# Design review: an antibody Fv against a Nealsonbacteria endonuclease

The target is an endonuclease from Candidatus Nealsonbacteria.

Target sequence: MKEKLNVAREKLLGLYGIGPETADTILLYALDRPTFVIDAYTQKLVKKEKIAKNLEYNYLKQLFEENLPKDTILFQSFHTLIIVDQKGREGSMMRIV

Starting Fv, numbered sequentially along each chain: VH: EVQLVQSGPELKKPGASVKVSCKASGYTFTYQDMNWVRQAPGQGLEWMGWIDIKTGETTYADDFKGRFVFSLDTSVSTAYLQISSLKAEDTAVYYCERYVDEDNWGQGTLVTVSS VL: DIQVTQSPSSLSASVGDRVTITCITSTDDALFINWYQQKPGKVPKLLISGDDDLEPGVPSRFSGSGSGTDFTLTISSLQPEDVATYYCLQFQGTRKTFGQGTKVEIK

Predicted complex (target, then binder):
């Protein structure tokens, strides 16, 4: 199973136009594999909350994967909550009266 | 002391290949990406892509897909850039770079492609 | 596909002048900019990370600001040792793109 996840990710990365974020999204959500996704909302949260100074994709992916249980549903839930939280803050600006 | 030491300058003919090395010392060969950056003579910096030191996974900028291959030899704490089918426009200084606690650059490797 | 336009391409200013360099990106907010200095014959040096975080040992006359698609590096009082080419580096997720550079000279 470990070899299969790494092999699957490598194959996705080999496809034209597919970078690590897209590959991890496909693995996490479409193939239900436990790999964490770093998107712009995650990077914004990390900078704002001063969780880390380094904002590079692989550094942050490793940081989250090493500090969360390796569980597909947990990774999906955590990633979704970050997005909802960041979009909720954007939506709050739309309600200024 | 964290250092990135690159291999010496190369003079090549069109169509040849070159392999630039970037050796890390001072315990920097761990968990973070090694970036490769190109600078043609008198020109600006171009990000070429990165290689994940832990997994060997690579990402290439669009203009560097194909003839440019990043690799690792973790037994000697060394990252490599290989350029195949060299063209005159590949003449440039090639840098390796990574961020650990601070930004670290190799000294650069001049690759000259000339008939 | 990410494009970065840096301006001006070169400038000449007097010691003590305020210098402003801008970096405009082709995509919306959620992007971050690093700023690099490259002195003649030297390797690049990171000055500002994450839009506005001054790197250790960088003089306080350097600052970064901006958001969305417009970012600025400011040198509040230009010094002779600041003669260099300055680059912004835009990144989002795994993509990175350098601006074309701004050469700064003393009059």

All structures and binding changes here are computed predictions, not experimental observations.

## Light-chain G50Q

Modelling places G50Q below its parent, the starting design. Light-chain Gly50 hydrogen-bonds through its backbone to target Lys47. The glutamine variant cannot be placed reliably on the target, so its contacts offer no explanation.

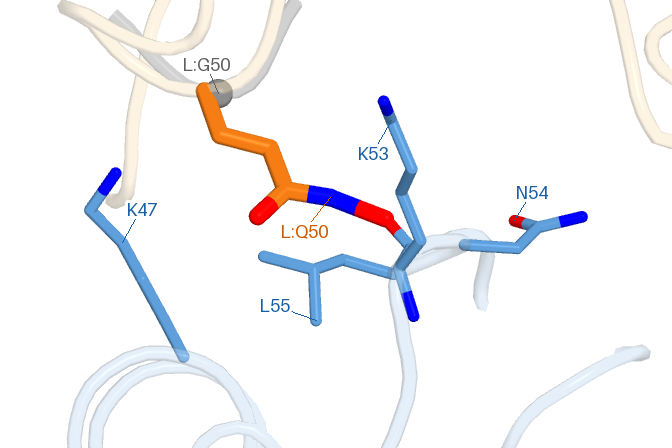
Light-chain G50Q, with the old residue in gray, the new one in orange, and target Lys47, Lys53, Asn54 and Leu55 in blue. Each close-up shows one of several predicted models, with close polar atoms joined by dashes; the discussion ignores those that don't recur across predictions.

## Heavy-chain D33L + light-chain F91W

D33L + F91W is predicted to be binding-neutral. Leucine at heavy-chain 33 still touches target Asn58 but gives up the aspartate's hydrogen bond to it. It also removes a negative charge beside target Glu56, so the two effects may cancel. Light-chain Trp91 rests on target Leu55 as the phenylalanine does. Neither swap is kept.

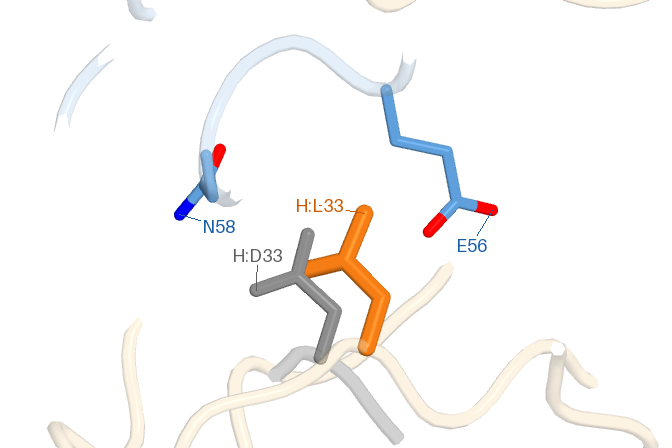
Heavy-chain D33L beside target Glu56 and Asn58.

## Heavy-chain E57Q

The E57Q variant is expected to bind on par with the parent. Heavy-chain Glu57 forms a salt bridge with target Arg9 and lies against target Leu13. Glutamine loses the bridge, keeps the leucine contact and adds one with target Glu10, suggesting that the charge is dispensable. The parent stays.

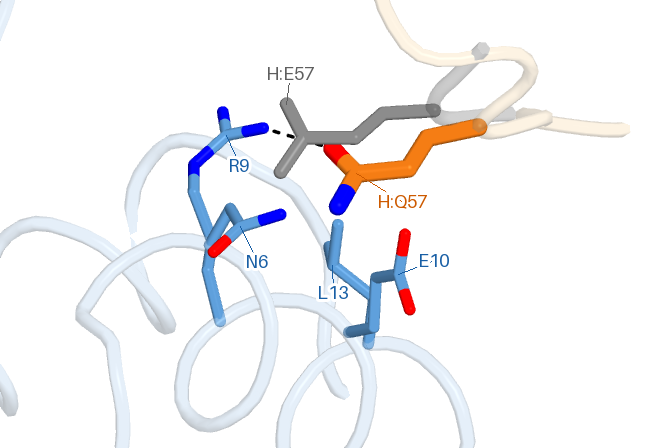
Heavy-chain E57Q with target Arg9, Glu10 and Leu13.

## Heavy-chain Y31Q + light-chain F32V + D53Y + F91T

All told, Y31Q + F32V + D53Y + F91T is modelled to bind much like the parent. Heavy-chain Gln31 only grazes target Gln62, where the tyrosine packs. Light-chain Val32 keeps target Gln43 and Lys44 and adds Ala40, but neither it nor light-chain Thr91 retains the phenylalanines' contact with target Leu55.

Light-chain Tyr53 settles against target Lys47, which loses its packing with light-chain position 32 and its bonds to light-chain Gly50 and Asp52. New packing may offset these losses. The set is not kept.

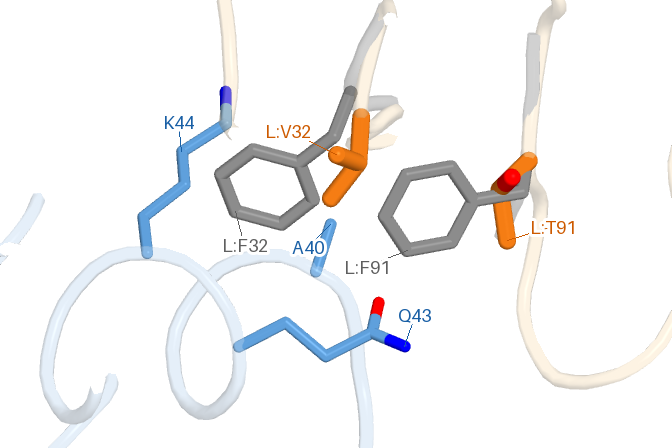
Light-chain F32V + F91T near target Ala40, Gln43 and Lys44, with the old binder overlaid on the new pose.

## Light-chain F32L + T94D

F32L + T94D far outperforms the parent in predicted binding and becomes the new parent. Light-chain Phe32 spans target Gln43, Lys44, Lys47 and Leu55, whereas leucine touches only the first two. Nearby, target Lys44 gains a hydrogen bond from the light-chain Leu31 backbone and a salt bridge with light-chain Asp51. The smaller side chain may let these loops sit better on the target helix.

Light-chain Asp94 keeps the threonine's contacts with target Pro20 and Tyr57 and adds Gly19 and Glu21, despite the latter's like charge. Neither swap can be credited alone.

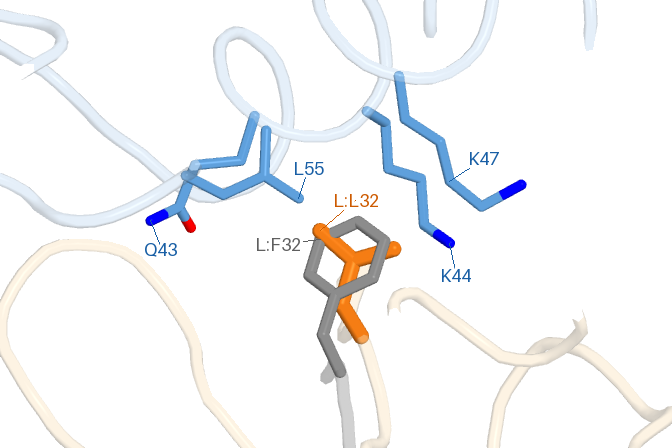
Light-chain F32L with target Gln43, Lys44, Lys47 and Leu55.

## Heavy-chain T59H

In predicted binding, the T59H variant is improved, and it is carried forward. Both threonine and histidine lie against target Pro20. The imidazole may cover the proline ring more fully, though the contacts alone do not explain the gain.

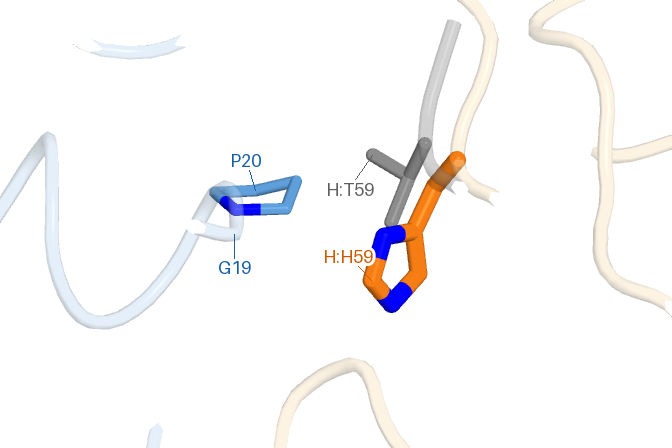
Heavy-chain T59H beside target Gly19 and Pro20.

## Heavy-chain Y31H + D33S + H59T + Y99D

Modelling places Y31H + D33S + H59T + Y99D below the parent, which stays. Heavy-chain His31 gains a hydrogen bond to target Gln62, but heavy-chain Ser33 loses the one to target Asn58, and H59T undoes the preceding gain. Heavy-chain Asp99 gives up the tyrosine's hold on target Lys53 and Asn54 and brings a negative charge near target Glu56, a plausible further cost.

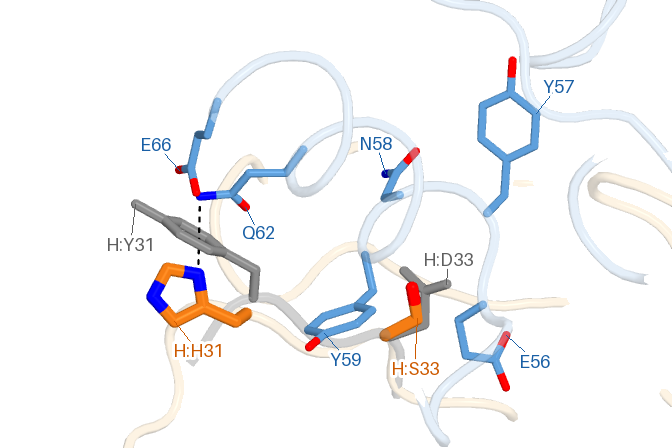
Heavy-chain Y31H + D33S with target Glu56, Asn58 and Gln62.

## Heavy-chain Y31D + N35Y + Y99L + light-chain D94G

Y31D + N35Y + Y99L + D94G is computed to be binding-neutral and is not kept. Heavy-chain Asp31 loses target Gln62, and light-chain Gly94 retains little contact with target Pro20 and Tyr57. Heavy-chain Tyr35 and Leu99 now both press on target Glu56, the tyrosine adding a hydrogen bond. That may compensate, but the binder also shifts on the target, blurring individual effects.

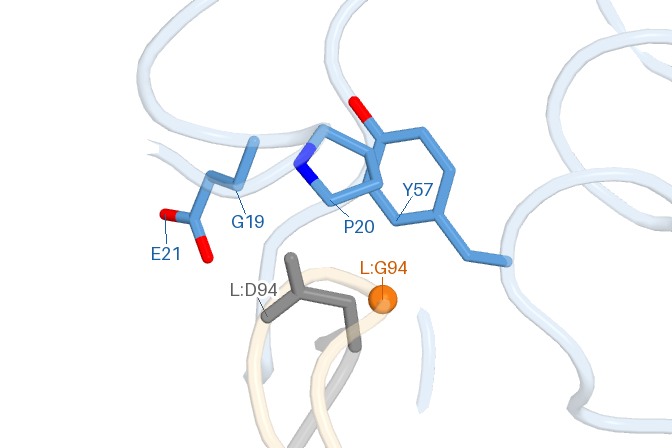
Light-chain D94G with target Pro20, Glu21 and Tyr57.

## Light-chain L32Y

The L32Y variant is expected to bind more weakly than the parent, so leucine stays. Tyrosine contacts target Lys47 and Leu55 instead of Gln43 and Lys44, and the light-chain Gly50 backbone loses its bond to target Lys47. This single swap suggests that a bulky aromatic fits the helix less well than leucine.

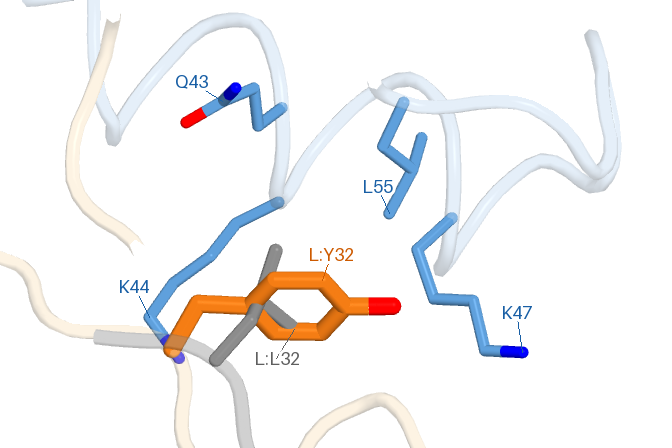
Light-chain L32Y with target Gln43, Lys44, Lys47 and Leu55.

## Heavy-chain Y99F

Overall, the Y99F variant is predicted to bind about as well as the parent, which is retained. Phenylalanine preserves the packing against target Lys53 and Asn54, though not the backbone hydrogen bond to the latter. Heavy-chain Gln32 bonds to that asparagine instead. The tyrosine hydroxyl appears unnecessary.

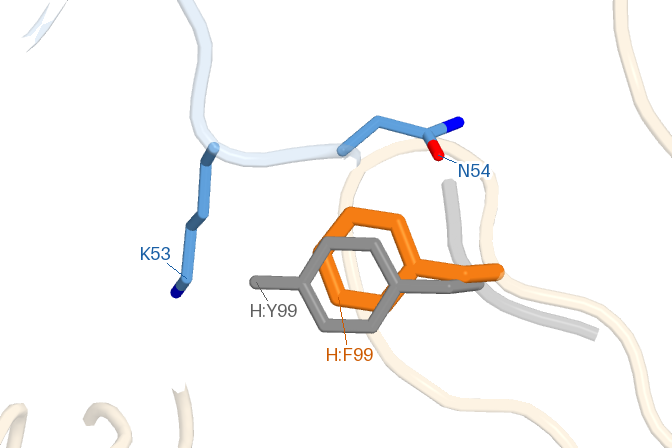
Heavy-chain Y99F beside target Lys53 and Asn54.

## Heavy-chain Y31F + light-chain L32G + G93N + D94V

Y31F + L32G + G93N + D94V underperforms the parent by a wide predicted margin and is dropped. Heavy-chain Phe31 keeps target Gln62, but light-chain Gly32 has no side chain to cover target Gln43 and Lys44. Light-chain Asn93 trades a backbone bond to target Gln43 for bonds to target Glu21 and the Ile38 backbone. Light-chain Val94 still touches target Pro20 and Tyr57 but cannot replace the aspartate's bond to the target Glu21 backbone. The light-chain losses are the likelier cause.

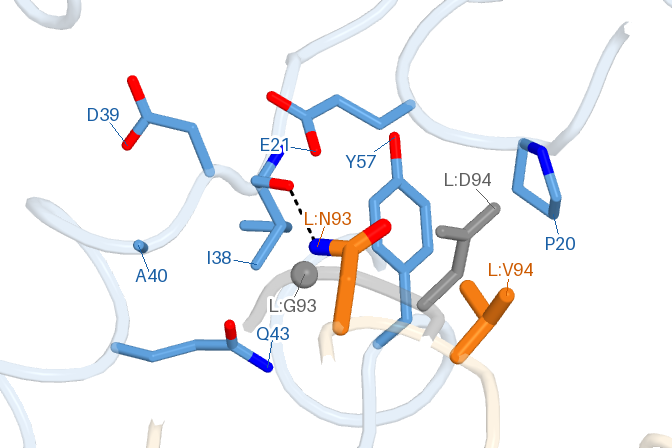
Light-chain G93N + D94V with target Pro20, Glu21, Ile38, Gln43 and Tyr57.

## Heavy-chain W50Q + light-chain D53I + G93D + D94N

Predicted binding of W50Q + D53I + G93D + D94N is severely impaired, and the parent stays. Heavy-chain Gln50 loses the tryptophan's packing against target Pro20 and Asn58. Light-chain Ile53 touches target Lys47 but forfeits a salt bridge to it. Light-chain Asp93 bonds to the target backbone at Gly19 and Glu21 while placing its charge near that glutamate, and light-chain Asn94 retains only target Pro20. The binder shifts as well, and no single cause can be isolated.

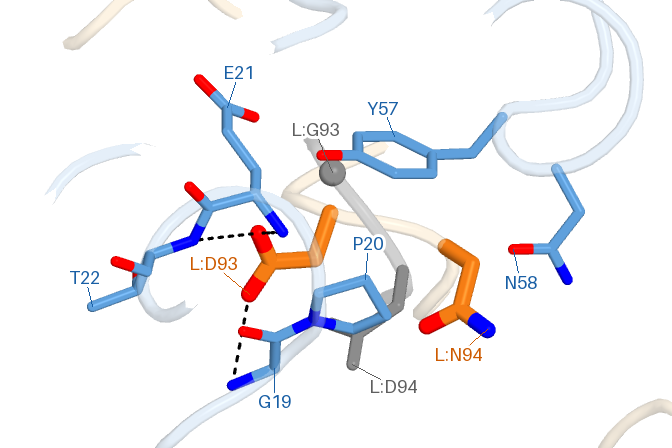
Light-chain G93D + D94N near target Gly19, Pro20, Glu21 and Tyr57, with the old binder overlaid on the new pose.

## Heavy-chain W50F + light-chain G93R

Modelling puts W50F + G93R far below the parent, and neither swap is kept. Heavy-chain Phe50 scarcely reaches target Pro20 and Asn58, both covered by the larger indole. Light-chain Arg93 keeps the backbone bond to target Gln43 and adds contacts with target Glu21, Asp39 and Ala40, yet light-chain Phe91 loses target Gln43. Lost tryptophan packing, arginine bulk or both could be responsible.

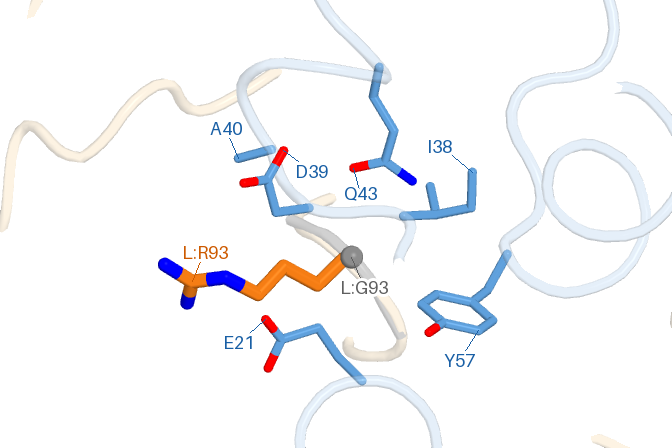
Light-chain G93R with target Glu21, Asp39, Ala40 and Gln43.

## Heavy-chain Y31E

Y31E is predicted to be neutral for binding and is not carried forward. Glutamate only brushes target Gln62, suggesting that the tyrosine's packing there matters little. Elsewhere, heavy-chain Gln32 gains target Asn54 and Tyr59, while heavy-chain Asp33 releases target Asn58 and light-chain Asp53 loses its bridge to target Lys47.

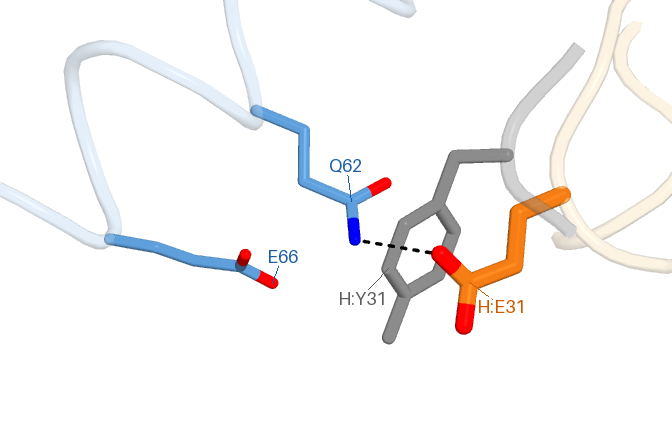
Heavy-chain Y31E with target Gln62 and Glu66.

## Heavy-chain I53P + light-chain F91L + Q92H + G93S

The I53P + F91L + Q92H + G93S variant is expected to bind more strongly than the parent and replaces it. Light-chain Ser93 keeps the backbone bond to target Gln43, adds hydrogen bonds to target Glu21 and the Ile38 backbone, and touches target Asp39. Light-chain His92 rests on target Ala40, which the glutamine only skims, and light-chain Leu91 preserves contact with target Gln43 and Leu55. Heavy-chain position 53 makes no lasting contact before or after. Serine is a plausible contributor, but its effect is not isolated.

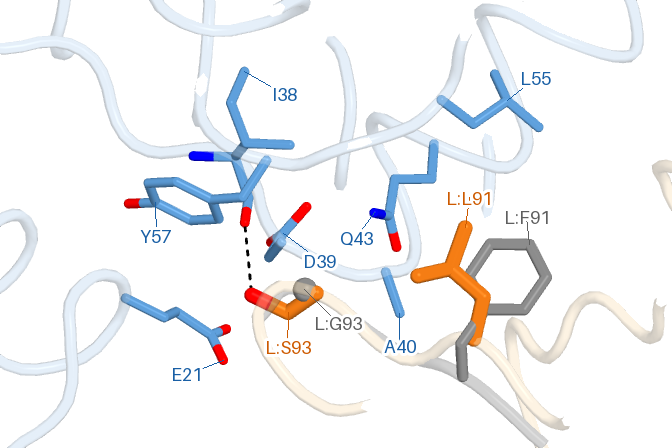
Light-chain G93S + F91L with target Glu21, Ile38, Asp39, Gln43 and Leu55.

## Heavy-chain I53P + T59H with light-chain F32L + F91L + Q92H + G93S + T94D

This combination is the best design overall, with a confidently modelled interface and far better predicted binding than the start.

Final sequence: VH: EVQLVQSGPELKKPGASVKVSCKASGYTFTYQDMNWVRQAPGQGLEWMGWIDPKTGETHYADDFKGRFVFSLDTSVSTAYLQISSLKAEDTAVYYCERYVDEDNWGQGTLVTVSS VL: DIQVTQSPSSLSASVGDRVTITCITSTDDALLINWYQQKPGKVPKLLISGDDDLEPGVPSRFSGSGSGTDFTLTISSLQPEDVATYYCLQLHSDRKTFGQGTKVEIK

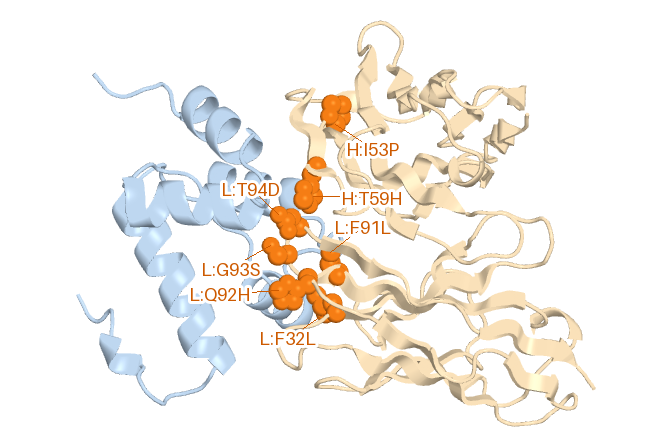
The final complex, with the target in pale blue, the binder in pale orange and side chains changed from the start as orange spheres.

## What this target wants from a binder

Along the target helix bearing Gln43, Lys44 and Lys47, the predictions favor a medium aliphatic side chain, leucine, at light-chain 32. In the final model, the two lysines pair with light-chain Asp51 and Asp52 and bond to the backbones of light-chain Leu31 and Gly50.

Around target Pro20, they favor the rings of heavy-chain His59 and Trp50. Beside target Glu21, they favor small hydrogen-bonding residues: serine at light-chain 93 and aspartate at light-chain 94. Of these four, only the histidine is tested alone, and the aspartate is replaced without net loss in one combination.

The target loop from Lys53 to Glu56 takes an aromatic ring at heavy-chain 99, a hydrophobic residue at light-chain 91 and complementary charges from light-chain Glu55 and Lys96. Heavy-chain 31 and 57 appear tolerant of change.

The predictions argue directly against glutamine at light-chain 50 and tyrosine at light-chain 32. With less certainty, because the swaps come in groups, they disfavor shrinking heavy-chain Trp50, glycine at light-chain 32, aspartate at heavy-chain 99, and asparagine, aspartate or arginine at light-chain 93.